# A minibinder against an HNH endonuclease domain protein

The starting design is a 67-residue minibinder that lays a strand alongside a strand of its target, an HNH endonuclease domain protein, and rests its helices on the neighbouring surface. All structures and binding outcomes here are computed predictions, and none is an experimental measurement.

Target sequence: MIWVKLSRFKNYSINELGQVRNDNTGHLKKSYKNKNNGYFTVDLWEDNKSNKVTIHRLLAETFIPNPENKPTVDHADGNRENNDLKNLRWATYSEQNSRFKTNGVRSEKILVTQFEEFRKKRGGGHIGWGNIINKLYFNSISECADYFNCSLSNISLRLEDRNIGRRGITRGFLIEYLNGNRIKHNKM

Starting binder sequence: SEVFSYIPNPNKSVEEQLEFVRWLIRQWSRYVAQLKAEGRPPDDPDLRVAEEILRLLRQMEREIEAQ

The two are predicted to dock like this:
């Protein structure tokens, strides 16, 4: 495990798993899930004040470079419990709000296009995608996820990928925003 | 005792730990390259910190490889 001193809380360190240690006592701080927002959270002391701080923010501040000085940290799969470092990204308020709005009043409509798959006669290996065999329209990511019987985060990842799915339940499907007004996600 | 310390994780293989450190090295290497492409001078505070982090990560990689 890699332990790094927190820059904002001088008596504490964090590791890649999101465990926080009091460096004076050697004890791990107890983390908890905030009931209001679902983020894993820890209470840290600085200057005789208790500060409520999210684990994913501490992880990103410690381990992930922020060249554009973006103000927030986003869970790429939309699962606030998944604090794997590869799932965390620095984001603007607009980028984070775009993901949030897919569940609200300004839900983005979804177009799903299904393609015929061509495979090699020898070995059955994938050659390419053929004719469009179906088009499906949904009023939201949630409605699309219900159709596939998969998570919202799965559909969100497909929308980011912008390619015909090659694996799992979305194999052979291209999933897009119908109007193309999605905010572009920065890749790390 | 400094900025970075490595403690072996008994629940992870040497290869798993190397992959994580190498992933970090890739993130920080891209950042250093970006800062240099922006024309940041060698004594730029952000560049100096990023290069120090990268140096420490490569030292950690070597320590894990030696196991």
């Amino acid at each position: 495990m890699i332990w790094v001193k927190l820059s904002r809380f001088k008596n504490y360190s964090i590791n890649e798993l999101g465990q926080v240690r009091n460096d004076n006592t050697g004890h791990l701080k107890k983390s908890y899930k905030n009931k209001n927002n679902g983020y894993f959270t820890v209470d840290l002391w600085e200057d005789n004040k208790s500060n409520k701080v999210t684990i994913h923010r501490l992880l990103a501040e410690t381990f992930i470079p922020n060249p554009e000085n973006k103000p927030t940290v986003d869970h790429a799969d939309g699962n606030r419990e998944n604090n794997d470092l590869k799932n965390l990204r620095w984001a603007t308020y607009s980028e984070q709000n775009s993901r949030f709005k897919t569940n609200g009043v300004r839900s983005e409509k979804i177009l799903v296009t299904q393609f015929e798959e061509f495979r090699k006669k020898r070995g059955g290996g994938h050659i390419g995608w053929g004719n469009i065999i179906n088009k499906l329209y949904f009023n939201s990511i949630s409605e699309c996820a219900d159709y596939f019987n998969c998570s919202l985060s799965n559909i969100s990842l497909r929308l980011e990928d912008r390619n015909i799915g090659r694996r799992g339940i979305t194999r052979g499907f291209l999933i897009e925003y119908l109007n193309g007004n999605r905010i572009k996600h920065n890749k790390m | 005792s400094e900025v970075f310390s490595y403690i072996p994780n008994p629940n992870k293989s040497v290869e798993e730990q190397l992959e994580f450190v190498r992933w970090l090295i890739r993130q920080w290497s891209r950042y250093v390259a970006q800062l240099k492409a922006e024309g940041r001078p060698p004594d730029d505070p952000d560049l100096r910190v990023a290069e120090e982090i990268l140096r420490l990560l490569r030292q950690m990689e070597r320590e894990i490889e030696a196991q």

Binder S5 and I7 pair with target W3 and M1 through backbone hydrogen bonds, while binder F4 lies against target I2 and V4. Along the binder's first helix, F20 meets target I2, E16 and L85, W23 meets L85 and K86, and L24 meets F63. Binder Q27, W28, Y31 and Q34 follow the target's surface from F63 to P67. The second helix reaches target I2 with M60.

Each variant is built on the best design so far, the incumbent, and compared with it.

## The strand and its adjoining loop

What Y6F produces is essentially unaltered predicted binding. Binder Y6, on the strand, only grazes target M1 and I2, and phenylalanine still grazes M1. The tyrosine hydroxyl appears to contribute little, and the starting design remains the incumbent.

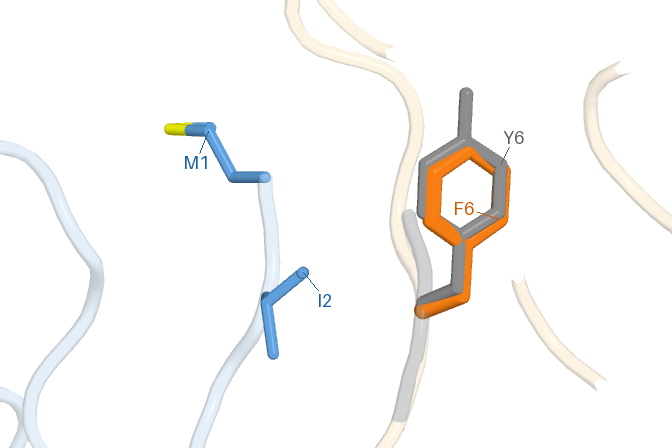
Y6F is shown near target M1 and I2, with the old side chain gray, the new one orange and target residues blue. The close-ups each come from a single predicted structure, whose polar contacts are dashed; only those that persist from model to model count as bonds in the text.

The complex bearing P8I is predicted to be looser than the incumbent's. The binder's loop proline makes only glancing contact with target M1, yet with isoleucine the binder cannot be placed reliably. Proline restricts the backbone, so it may help shape the exit from the strand. P8 stays.

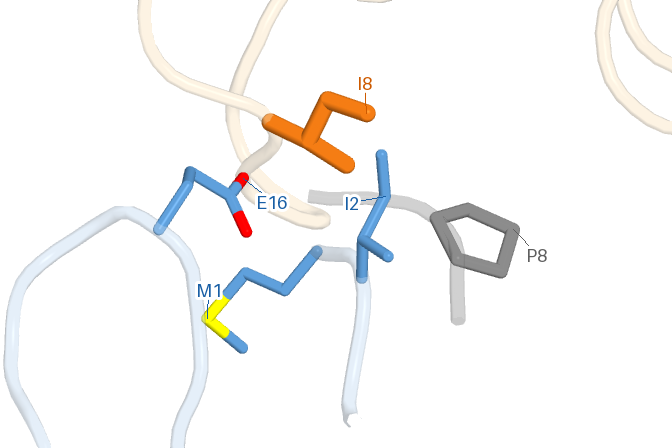
P8I is laid onto the earlier design's pose beside target M1, I2 and E16.

The I7L+L24F+R30E variant is expected to bind less strongly and is set aside. In the incumbent, binder I7 pairs with target M1 and leans on W3, binder L24 sits against target F63, and R30 on the first helix has no lasting contact. The variant has no dependable pose. A bulkier ring at position 24 might crowd the interface, but this result cannot assign blame to one substitution.

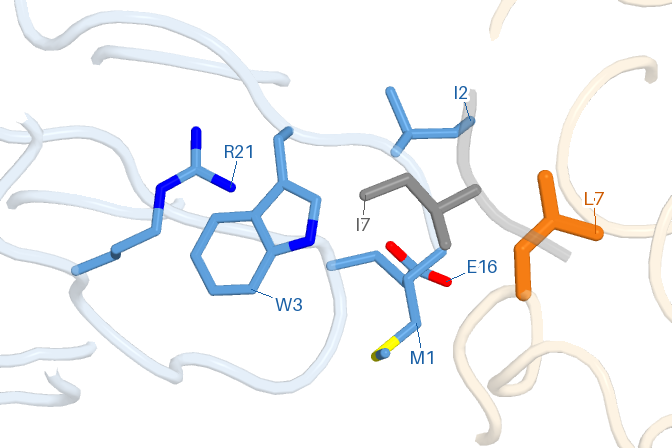
I7L is shown with target M1, I2, W3, E16 and R21, with the variant laid onto the earlier pose.

For N9T, the computed verdict is neutral. Binder N9, in the loop, rests against target M1, whereas threonine only brushes M1 and E16, and the binder shifts. The new arrangement seems about as good as the old, and N9 is retained.

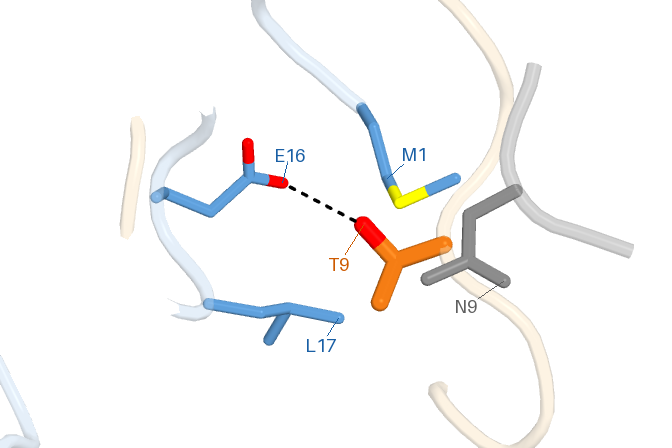
N9T is shown with target M1, E16 and L17.

## Around the target's first strand

The predicted consequence of Q17E is greatly strengthened binding. On the first helix, binder Q17 hardly reaches target M1, but glutamate forms a hydrogen bond to its backbone. A carboxylate is a good acceptor, and this bond plausibly outweighs repulsion from the nearby, negatively charged target E16. This variant becomes the incumbent.

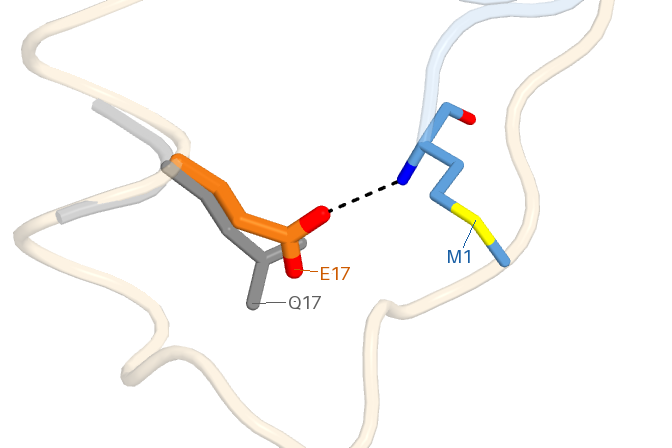
Q17E is shown with target M1.

In modelled binding, the F4M variant is much improved. In the incumbent, F4 on the binder's strand contacts only target V4, while methionine lies against both I2 and V4. A flexible nonpolar chain may fit these branched side chains better than a rigid ring does. F4M is carried forward with Q17E.

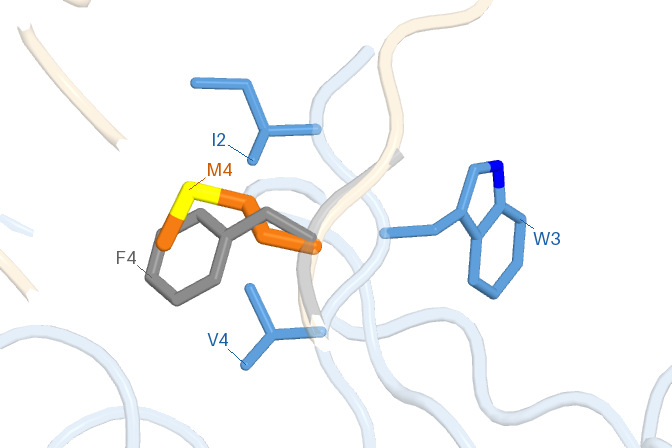
F4M is shown with target I2, W3 and V4.

What S5T produces is about the same predicted affinity, so S5 stays. Either residue joins the binder's strand to target W3 through a backbone hydrogen bond, which requires no particular side chain.

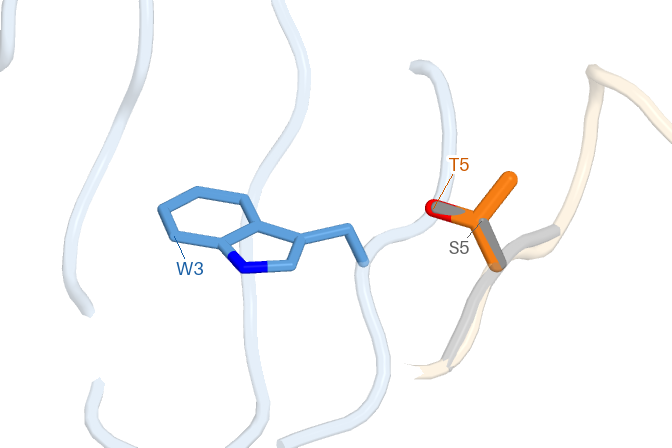
S5T is shown with target W3.

The complex bearing N9V is predicted to be far looser, and N9 is kept. The binder's loop gives up its contact with target M1, and valine merely skims target L17. As the binder shifts, its V3 loses a backbone hydrogen bond with target K5, and its M4 leaves target I2 and V4. Similarly shaped threonine is tolerated, which suggests that polarity matters here, although that comparison comes from an earlier incumbent.

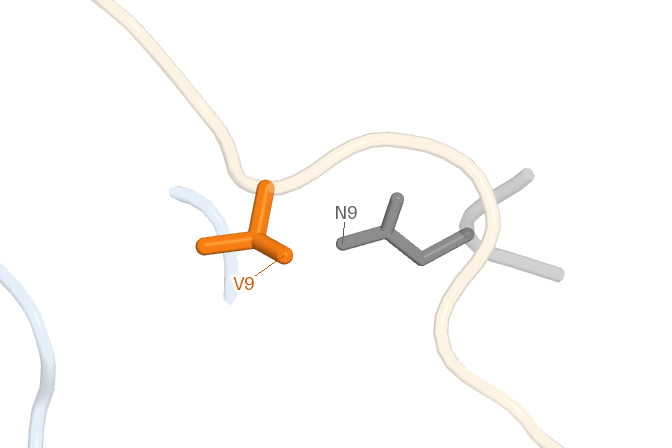
N9V is shown with the old binder laid onto the new pose and no target residue close enough to draw.

## The face of the first helix

The F20L variant is expected to bind more strongly and becomes the incumbent. Binder F20 touches target I2, E16 and L85, while leucine keeps only E16. The contacts alone do not explain the gain, though a smaller nonpolar side chain might let the helix settle more comfortably.

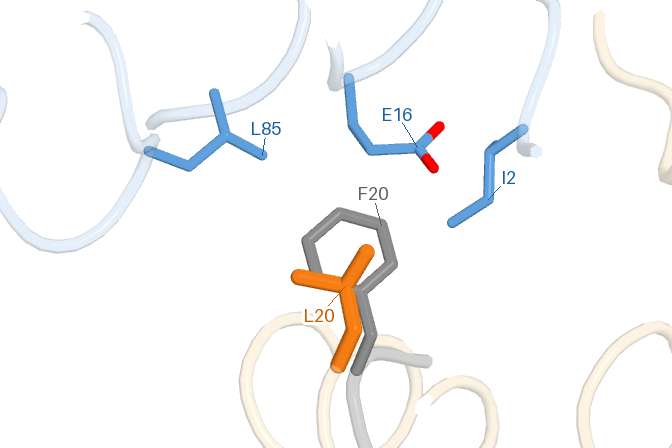
F20L is shown with target I2, E16 and L85.

For L24D, the computed verdict is a large loss. Binder L24 rests on target F63, and with aspartate no trustworthy placement emerges. Burying a charge against an aromatic ring probably costs hydration while sacrificing hydrophobic contact, and aspartate also suits helices poorly. L24 stays.

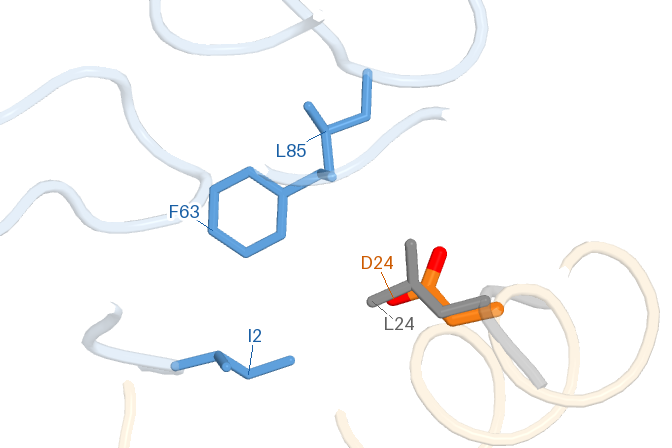
L24D is laid onto the earlier design's pose beside target I2, F63 and L85.

## The paired strand and the flanking helices

The predicted consequence of S5T, now in the incumbent carrying L20, is preserved binding. The backbone bond to target W3 again survives, the extra methyl group offers no evident benefit, and serine remains.

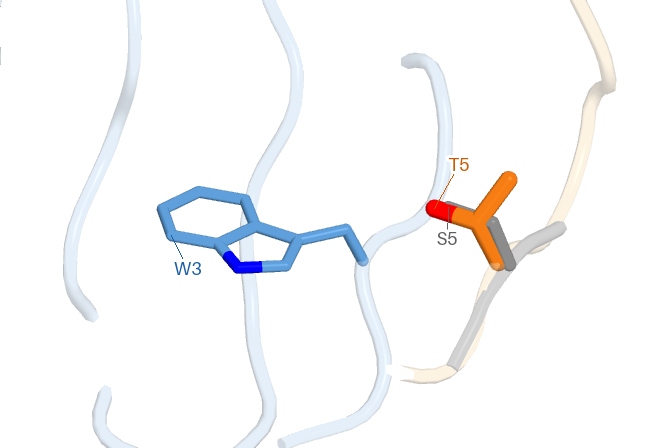
S5T is shown with target W3, with the old binder laid onto the new pose.

In modelled binding, the S1F+E19R+Q34E variant is impaired, and it is dropped. At the binder's tip, S1 hydrogen-bonds to target K5, whereas phenylalanine finds no stable partner. On the first helix, E19 lightly touches target K86 and arginine loses that contact, while position 34 grazes target P67 either way. The lost hydrogen bond and a positive charge near K86 could both contribute, but their effects are not separated.

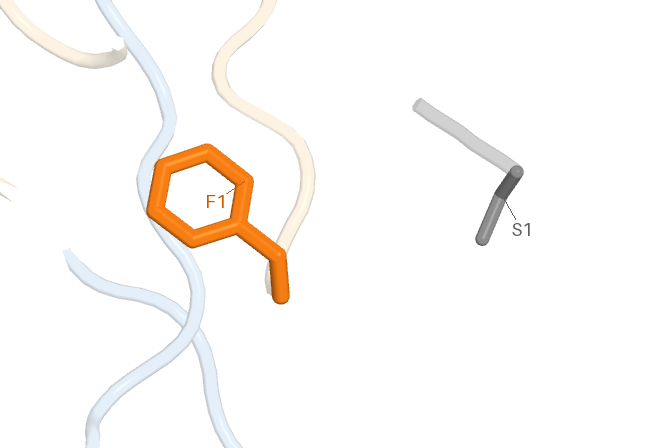
S1F is shown with the old binder laid onto the new pose and no target residue within drawing range.

What E2V+V49R+M60I produces is tighter predicted binding, and all three substitutions are carried forward. Binder position 2, just before the strand, trades a faint contact with target K5 for one with V4, and binder V3 now nestles against K5. On the second helix, V49 has no regular partner, while arginine just reaches target E61, perhaps drawn by its opposite charge. Binder I60 keeps methionine's contact with target I2. No single substitution can be given the credit.

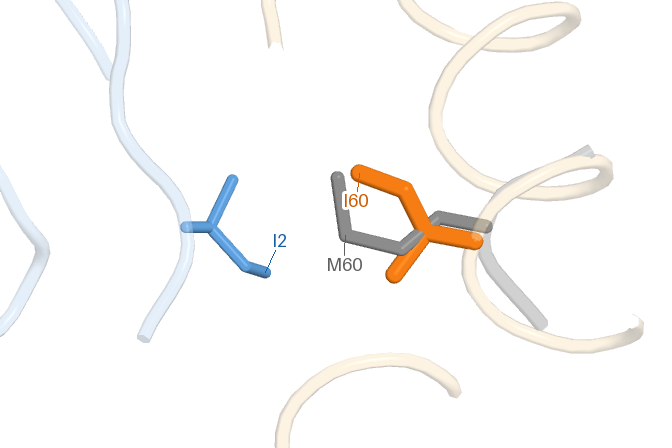
M60I is shown with target I2.

The complex bearing I7L is predicted to be about as tight as the incumbent's, so I7 stays. Leucine preserves both the strand's backbone bond to target M1 and its packing against W3. This hints that the earlier loss with I7L+L24F+R30E owes more to the other two substitutions, although the backgrounds differ.

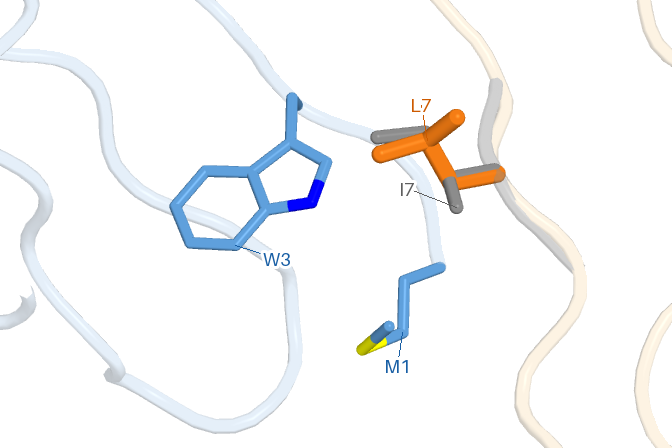
I7L is shown with target M1 and W3, with the old binder laid onto the new pose.

The S5V variant is expected to bind about as strongly, leaving the incumbent in place. Valine keeps the strand's backbone bond to target W3, so the hydroxyl shared by serine and threonine appears dispensable.

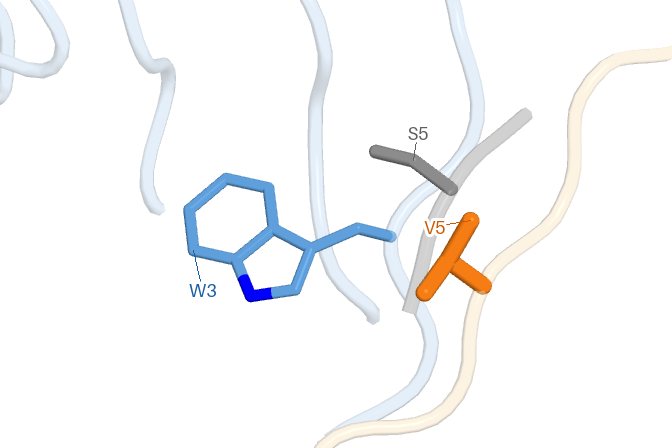
S5V is shown with target W3.

## The whole interface

The best design carries E2V+F4M+Q17E+F20L+V49R+M60I. It ranks far above the start in predicted binding, and its interface is modelled with confidence.

Final binder sequence: SVVMSYIPNPNKSVEEELELVRWLIRQWSRYVAQLKAEGRPPDDPDLRRAEEILRLLRQIEREIEAQ

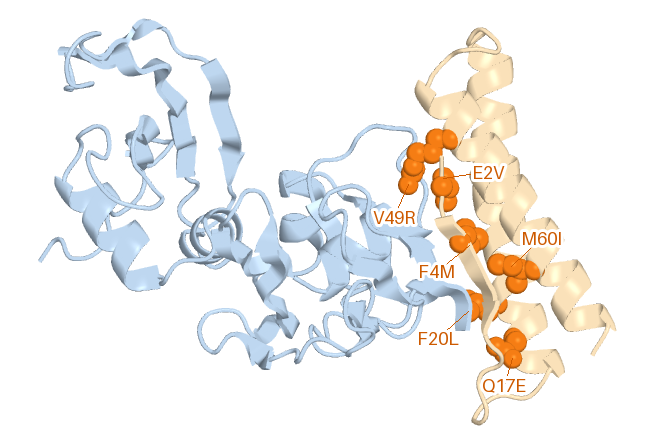
The final complex is shown with the target pale blue, the binder pale orange and side chains that differ from the start as orange spheres.

The predictions favor a binder strand whose positions 3, 5 and 7 pair with the backbone of target K5, W3 and M1. Position 5 accepts serine, threonine or valine, and position 7 isoleucine or leucine. The clearest preferences are for flexible, nonpolar methionine at binder position 4, against target I2 and V4, and glutamate at 17, bonded to the backbone of target M1.

On the first helix, they favor leucine over phenylalanine at 20 and a retained leucine at 24 against target F63. The best design also covers target I2 with V21 and I60, L85 and K86 with W23, and the stretch from F63 to P67 with Q27, W28 and Y31, while its E19 forms a salt bridge with target K86. None of these supporting positions is tested alone.

The predictions argue against aspartate at binder position 24, isoleucine in place of P8 and valine in place of N9. Less certainly, they also discourage a positive charge at 19, facing target K86.